The starting design, a 92-residue minibinder, lay with its third helix across a sheet of the ribosomal silencing factor RsfS from Aureispira, and its fourth helix against a helical patch beside that sheet.

Target sequence: MSNKNIAFQKNAPHPSVLNNLIIDAIQDNKGKDIALFDMRHLEEASSDFFIICSGNSKTQISGIIKNIEQRVYETLNIRPNHSEGQQANWMLVDYFSVIVHIFSREKRAFYNLDDLWSDAKITKYDDKD

Starting binder: MIKELIKLLKKIYKQIKKVSKKHKIKVSKLLKLIEMVLDGKVASFILYLIYRQLQNLEKRMKKRKLSDKEVKSLLKTMKKFYKVFEKEYMEK

Binder Phe45 sat among target Trp90, Phe103, Tyr111 and Leu113, while binder Tyr48 and Arg52 both engaged target Asp94. All structures and outcomes here were computed, with no binding measurements behind them. Each candidate was built on, and compared with, the best design so far, called the reference.

E88V, in helix 4, was predicted to be advantageous and became the reference. Valine packed on target Phe110 as glutamate had, and probably suited the aromatic ring better for being uncharged. Binder Lys80 also gained a salt bridge to target Glu44.

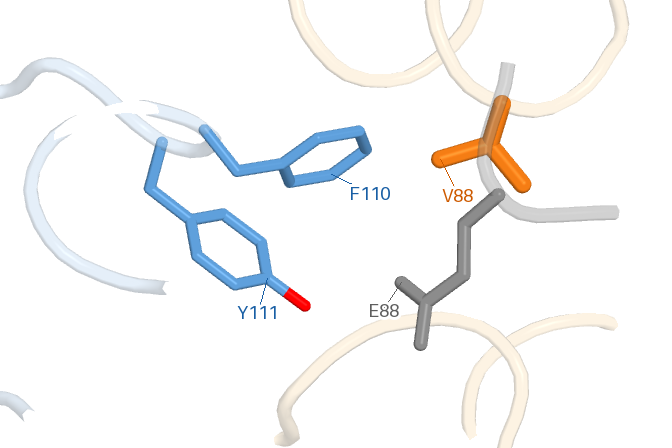
E88V beside target Phe110 and Tyr111, with the old side chain gray, the new one orange and target residues blue. Only one of the repeated predictions is pictured each time, with dashes for its possible hydrogen bonds; a bond that most other predictions lack is treated as absent in the text.

The neighboring mutation K87W was expected to hurt. Lysine had packed on target Phe110 and hydrogen-bonded to its backbone. Tryptophan kept only the packing, suggesting that extra bulk did not compensate for the bond.

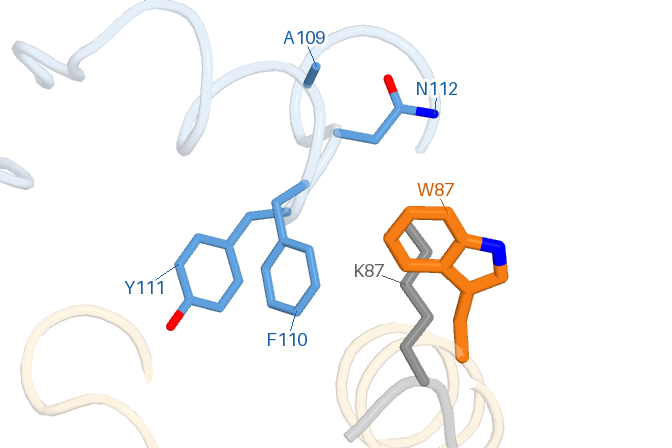
K87W with target Ala109, Phe110, Tyr111 and Asn112.

Together, I46H, R52H and K80R were predicted to be severely damaging, and the complex could not be placed reliably. In the reference, Ile46 had touched target Tyr111, Arg52 had formed a salt bridge with target Asp94, and Lys80 one with target Glu44. Histidine is shorter than arginine and mostly neutral, but no single mutation could be blamed.

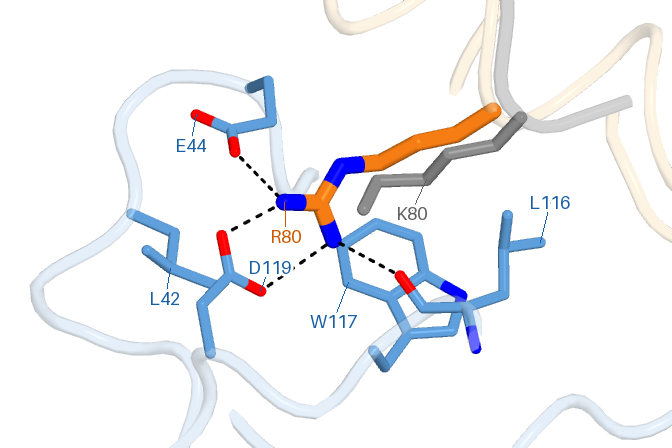
K80R with target Leu42, Glu44, Leu116, Trp117 and Asp119.

K80L was inferior by the score. Besides pairing with target Glu44, the lysine had packed on target Leu116 and Trp117 and bonded to the Leu116 backbone. Leucine only grazed the hydrophobic patch, so this pose apparently needed lysine's reach and charge.

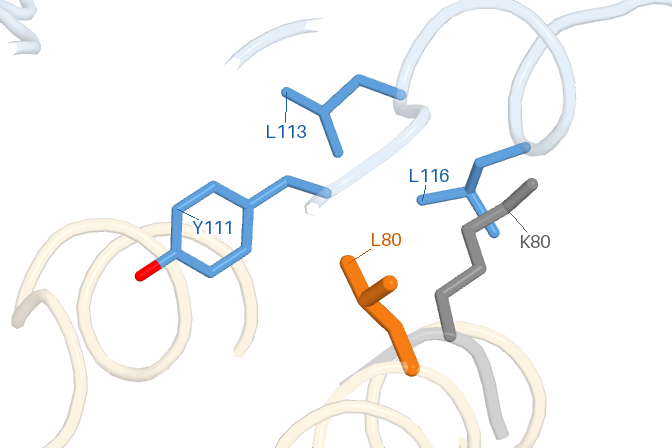
K80L with target Tyr111, Leu113 and Leu116, the old binder laid onto the new pose.

S73N, also in helix 4, was expected to hurt badly. Serine had touched target Glu43 and Glu44, whereas asparagine touched only Glu44. Binder Ala43 also lost contacts with target Trp90 and Tyr111, though these changes did not clearly explain so large a penalty.

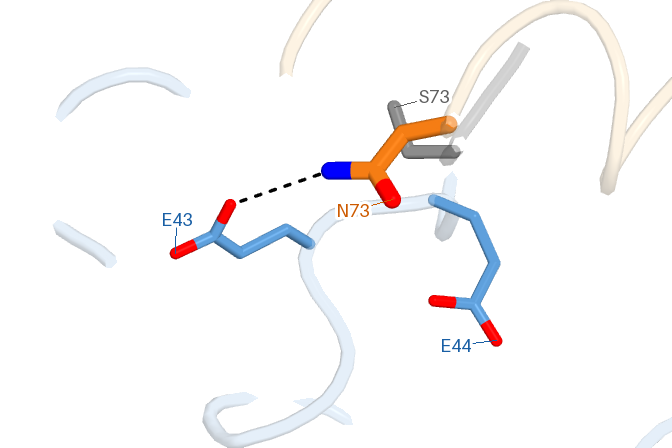
S73N with target Glu43 and Glu44.

In helix 3, F45L was predicted to be damaging. The pose shifted, and leucine lay against target Glu84, Gln86, Trp90 and Leu92, away from the Phe103, Tyr111 and Leu113 that phenylalanine had reached.

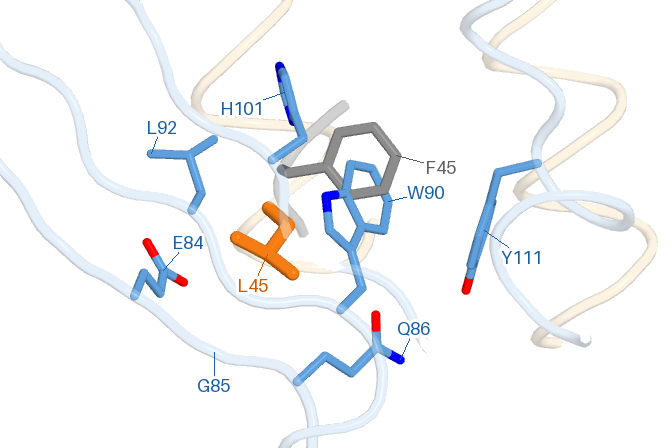
F45L with surrounding target residues, including Glu84, Trp90, Leu92 and Tyr111.

F45M was inferior by the score as well. Methionine settled along target Glu84, Gly85 and Trp90 to Leu92, missing the same residues as leucine. Hydrophobicity alone seemed insufficient in a pocket lined with aromatic rings.

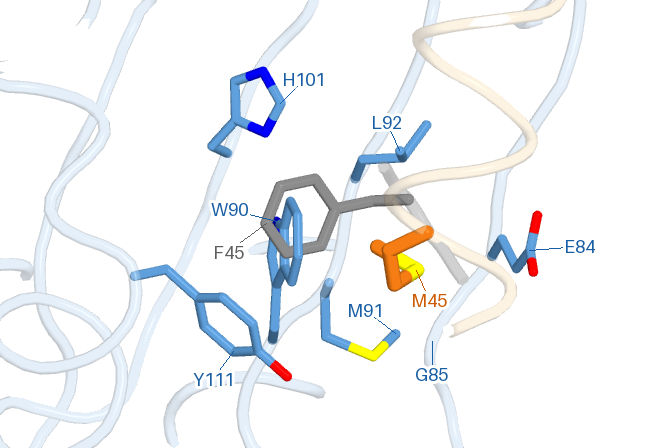
F45M with surrounding target residues, including Trp90, Met91, Leu92 and Tyr111.

The combination V27T, Y48D and S73D was superior by the score and became the reference. Asp48 gave up tyrosine's contacts with target Asn81, His82, Leu92 and Asp94, and Asp73 no longer touched target Glu43 or Glu44. The pose shifted: Thr27, in a loop that had offered no lasting contact at this position, brushed target Glu44, and binder Lys26 and Ser28 engaged it too. This new foothold around the start of helix 2 may have outweighed the losses, but the mutations' separate effects were unresolved.

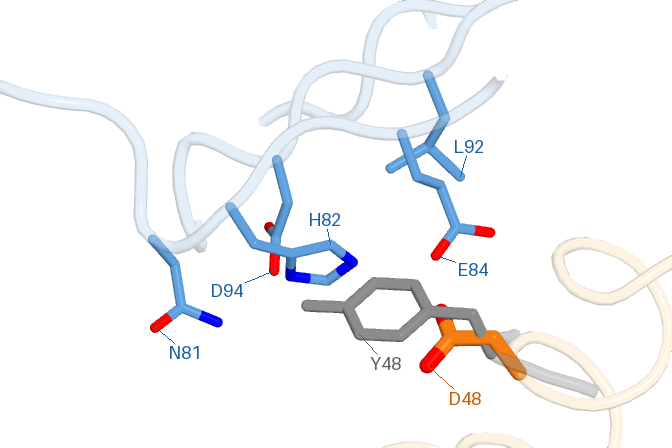
Y48D with target Asn81, His82, Glu84, Leu92 and Asp94.

L30I, in helix 2, was predicted to be tolerated, and the reference stayed. Leu30 had bonded to target Glu44 through its backbone, while isoleucine made only glancing contact. Neither the bond nor the side chain's shape appeared important.

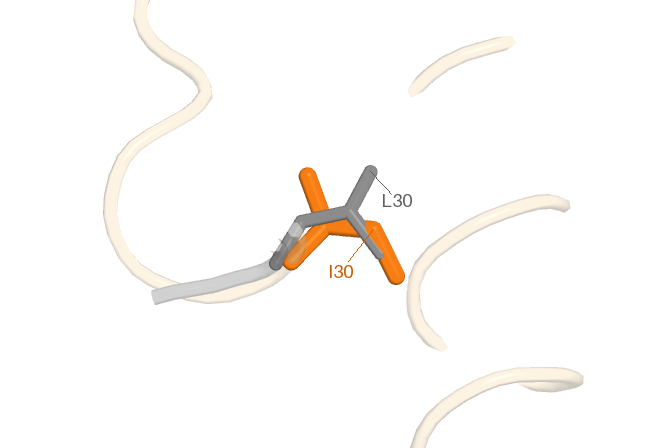
L30I, with no target residue near enough to draw.

L33V was expected neither to help nor to hurt and was not adopted. Both side chains packed on target Leu116, where a smaller hydrophobe seemed adequate.

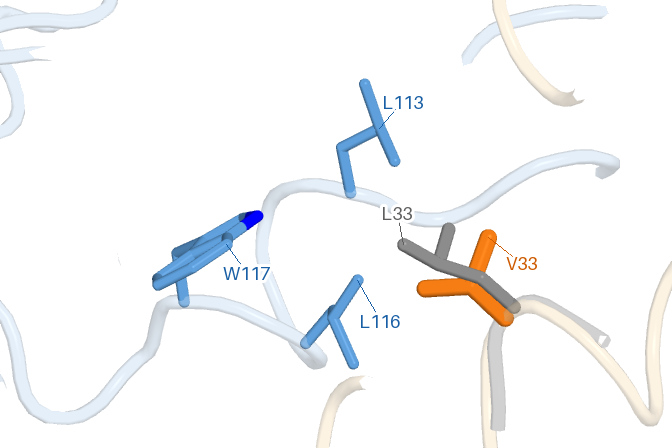
L33V with target Leu113, Leu116 and Trp117.

K26R, K41A and A43I, all in binder loops, were far inferior by the score. Arg26 added a salt bridge to target Glu44, and Ile43 kept alanine's contact with target Tyr111. Ala41, however, lost lysine's packing and backbone-directed hydrogen bond at target Phe110. That loss was a plausible cause, though it was not tested alone.

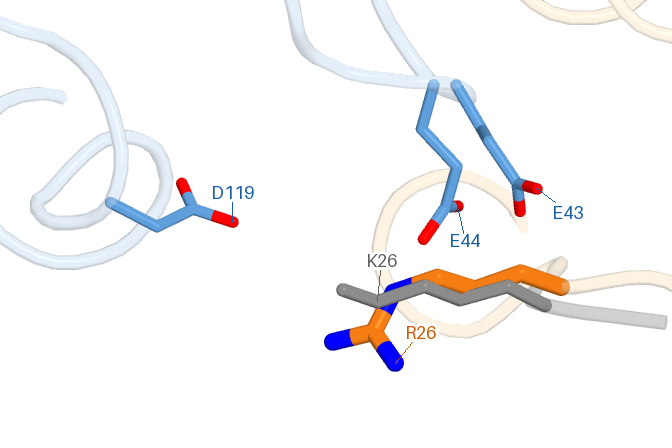
K26R with target Glu43, Glu44 and Asp119.

K29F, in helix 2, was predicted to be strongly damaging. Lysine had lain across target Glu44, Leu116 and Trp117, bonding to the Leu116 backbone and forming a salt bridge with target Asp119. Phenylalanine found new packing on target Met39, Leu42 and Ala45 but could supply neither polar interaction. Much as with Lys80 in the earlier pose, this acidic edge appeared to favor a long, positive side chain.

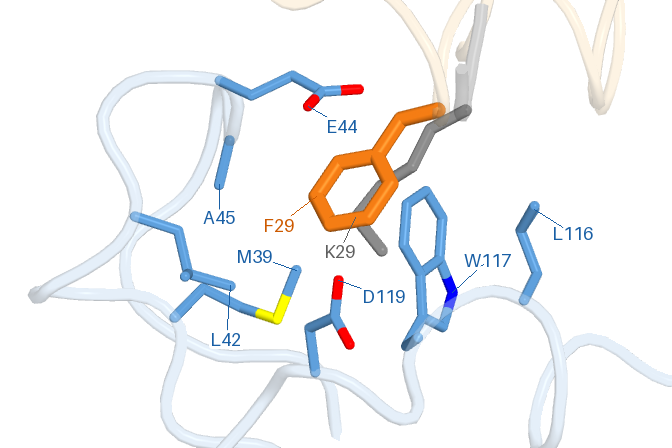
K29F with surrounding target residues, including Glu44, Leu116, Trp117 and Asp119.

The reversion D48Y was expected to help and was carried forward. Where aspartate had made no stable contact, tyrosine again packed on target His82, Leu92 and Asp94 and hydrogen-bonded to Asn81 and Asp94. It also removed a negative charge from near Asp94. The earlier triple mutant had therefore probably improved despite Y48D.

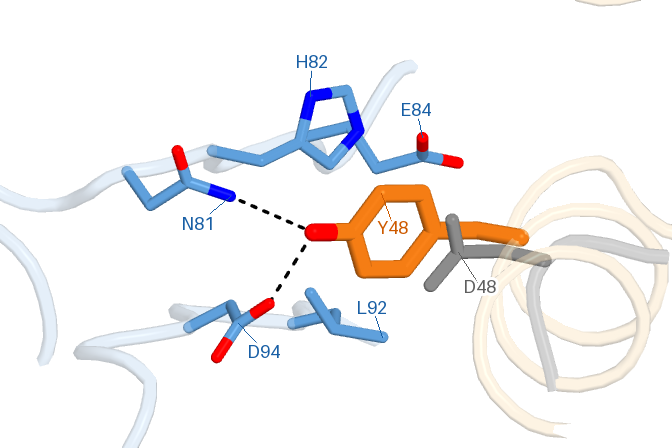
D48Y with target Asn81, His82, Glu84, Leu92 and Asp94.

Q53N, in helix 3, was level with the reference by the score and was not kept. Glutamine had hydrogen-bonded to target Glu44 and Ser46 and packed on target Trp117, all of which the shorter asparagine merely skimmed. A new bond from binder Asn56 to the Glu44 backbone may have offset part of the loss.

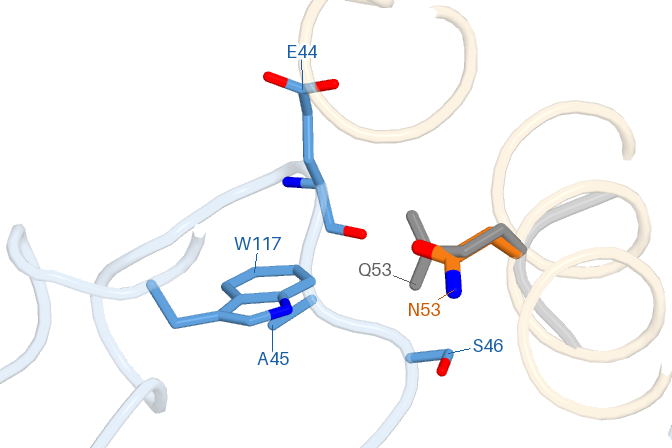
Q53N with target Glu44, Ala45, Ser46 and Trp117.

Combining S28K, K29I and F45M was expected to hurt greatly. Ser28 had hydrogen-bonded to target Glu44 and Lys29 had bridged to target Asp119, but in the shifted pose neither replacement held a contact. Met45 again missed target Phe103 and Tyr111. Both the helix 2 foothold and the aromatic pocket were disturbed, so the penalty may have been shared.

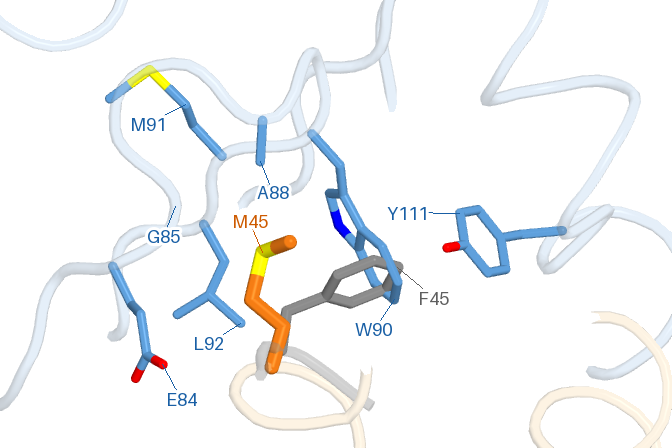
F45M with surrounding target residues, including Glu84, Trp90, Leu92 and Tyr111.

K41W, F45H and Y48Q were jointly predicted to be very damaging. Trp41 packed on target Phe110 without lysine's hydrogen bond. His45 bonded to the target Trp90 backbone but left Phe103 and Tyr111. Gln48 kept much of tyrosine's packing and the bond to target Asp94, losing the one to Asn81. Any of these losses could have contributed.

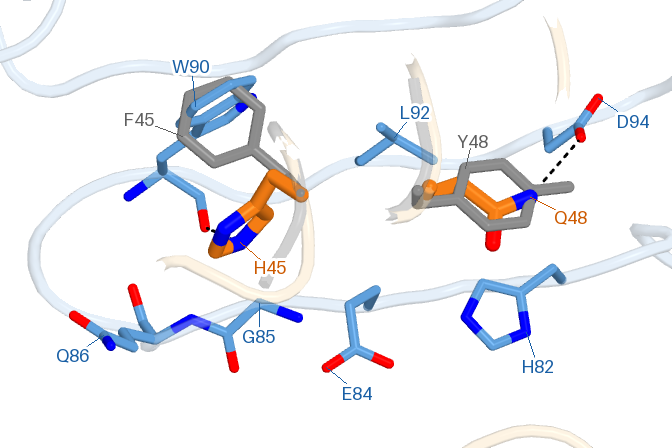
F45H and Y48Q with surrounding target residues, including His82, Trp90, Leu92 and Asp94.

The candidate carrying S44I, F45Q and Y89L was much inferior by the score. At the start of helix 3, isoleucine replaced serine's hydrogen bond to target Glu84 with packing, and Gln45 reached only target Trp90 and Leu92. In helix 4, Leu89 lost tyrosine's faint contact with target His82. The pose shifted and binder residues 26 to 28 lost contacts with target Glu44, with no one mutation isolated as the cause.

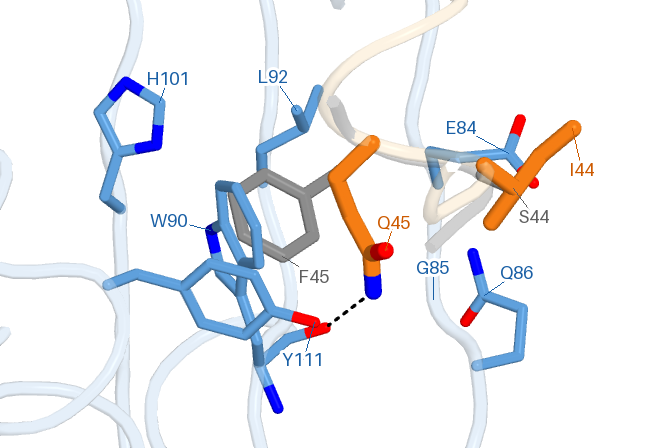
F45Q and S44I with surrounding target residues, including Glu84, Trp90, Leu92 and Tyr111.

The best design was the D48Y candidate, which differed from the start by V27T, S73D and E88V. It was far superior by the score, with a confidently predicted interface.

Final binder: MIKELIKLLKKIYKQIKKVSKKHKIKTSKLLKLIEMVLDGKVASFILYLIYRQLQNLEKRMKKRKLSDKEVKDLLKTMKKFYKVFEKVYMEK

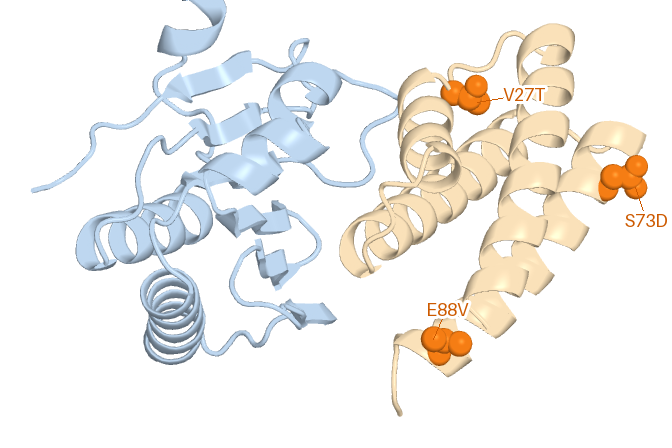
The final complex, with the target pale blue, the binder pale orange and side chains that differ from the start as orange spheres.

On the target's sheet, the predictions favored phenylalanine at binder position 45, against Trp90, Leu92, Phe103 and Tyr111, and tyrosine at 48, bonding to Asn81 and Asp94. They also favored Lys29, which joined packing on target Leu116 and Trp117 to a salt bridge with Asp119. The best design further used Arg52 against target Asp94, Lys41 against target Phe110, Ser44 against target Glu84 and residues 26 to 28 around target Glu44, though these were changed only in combinations. Valine was preferred to glutamate at 88, while conservative changes at 30, 33 and 53 made little predicted difference. The predictions disfavored every replacement tried for Phe45, aspartate at 48, asparagine at 73 in the earlier pose, and hydrophobic substitutes for lysines that made polar contacts with the target.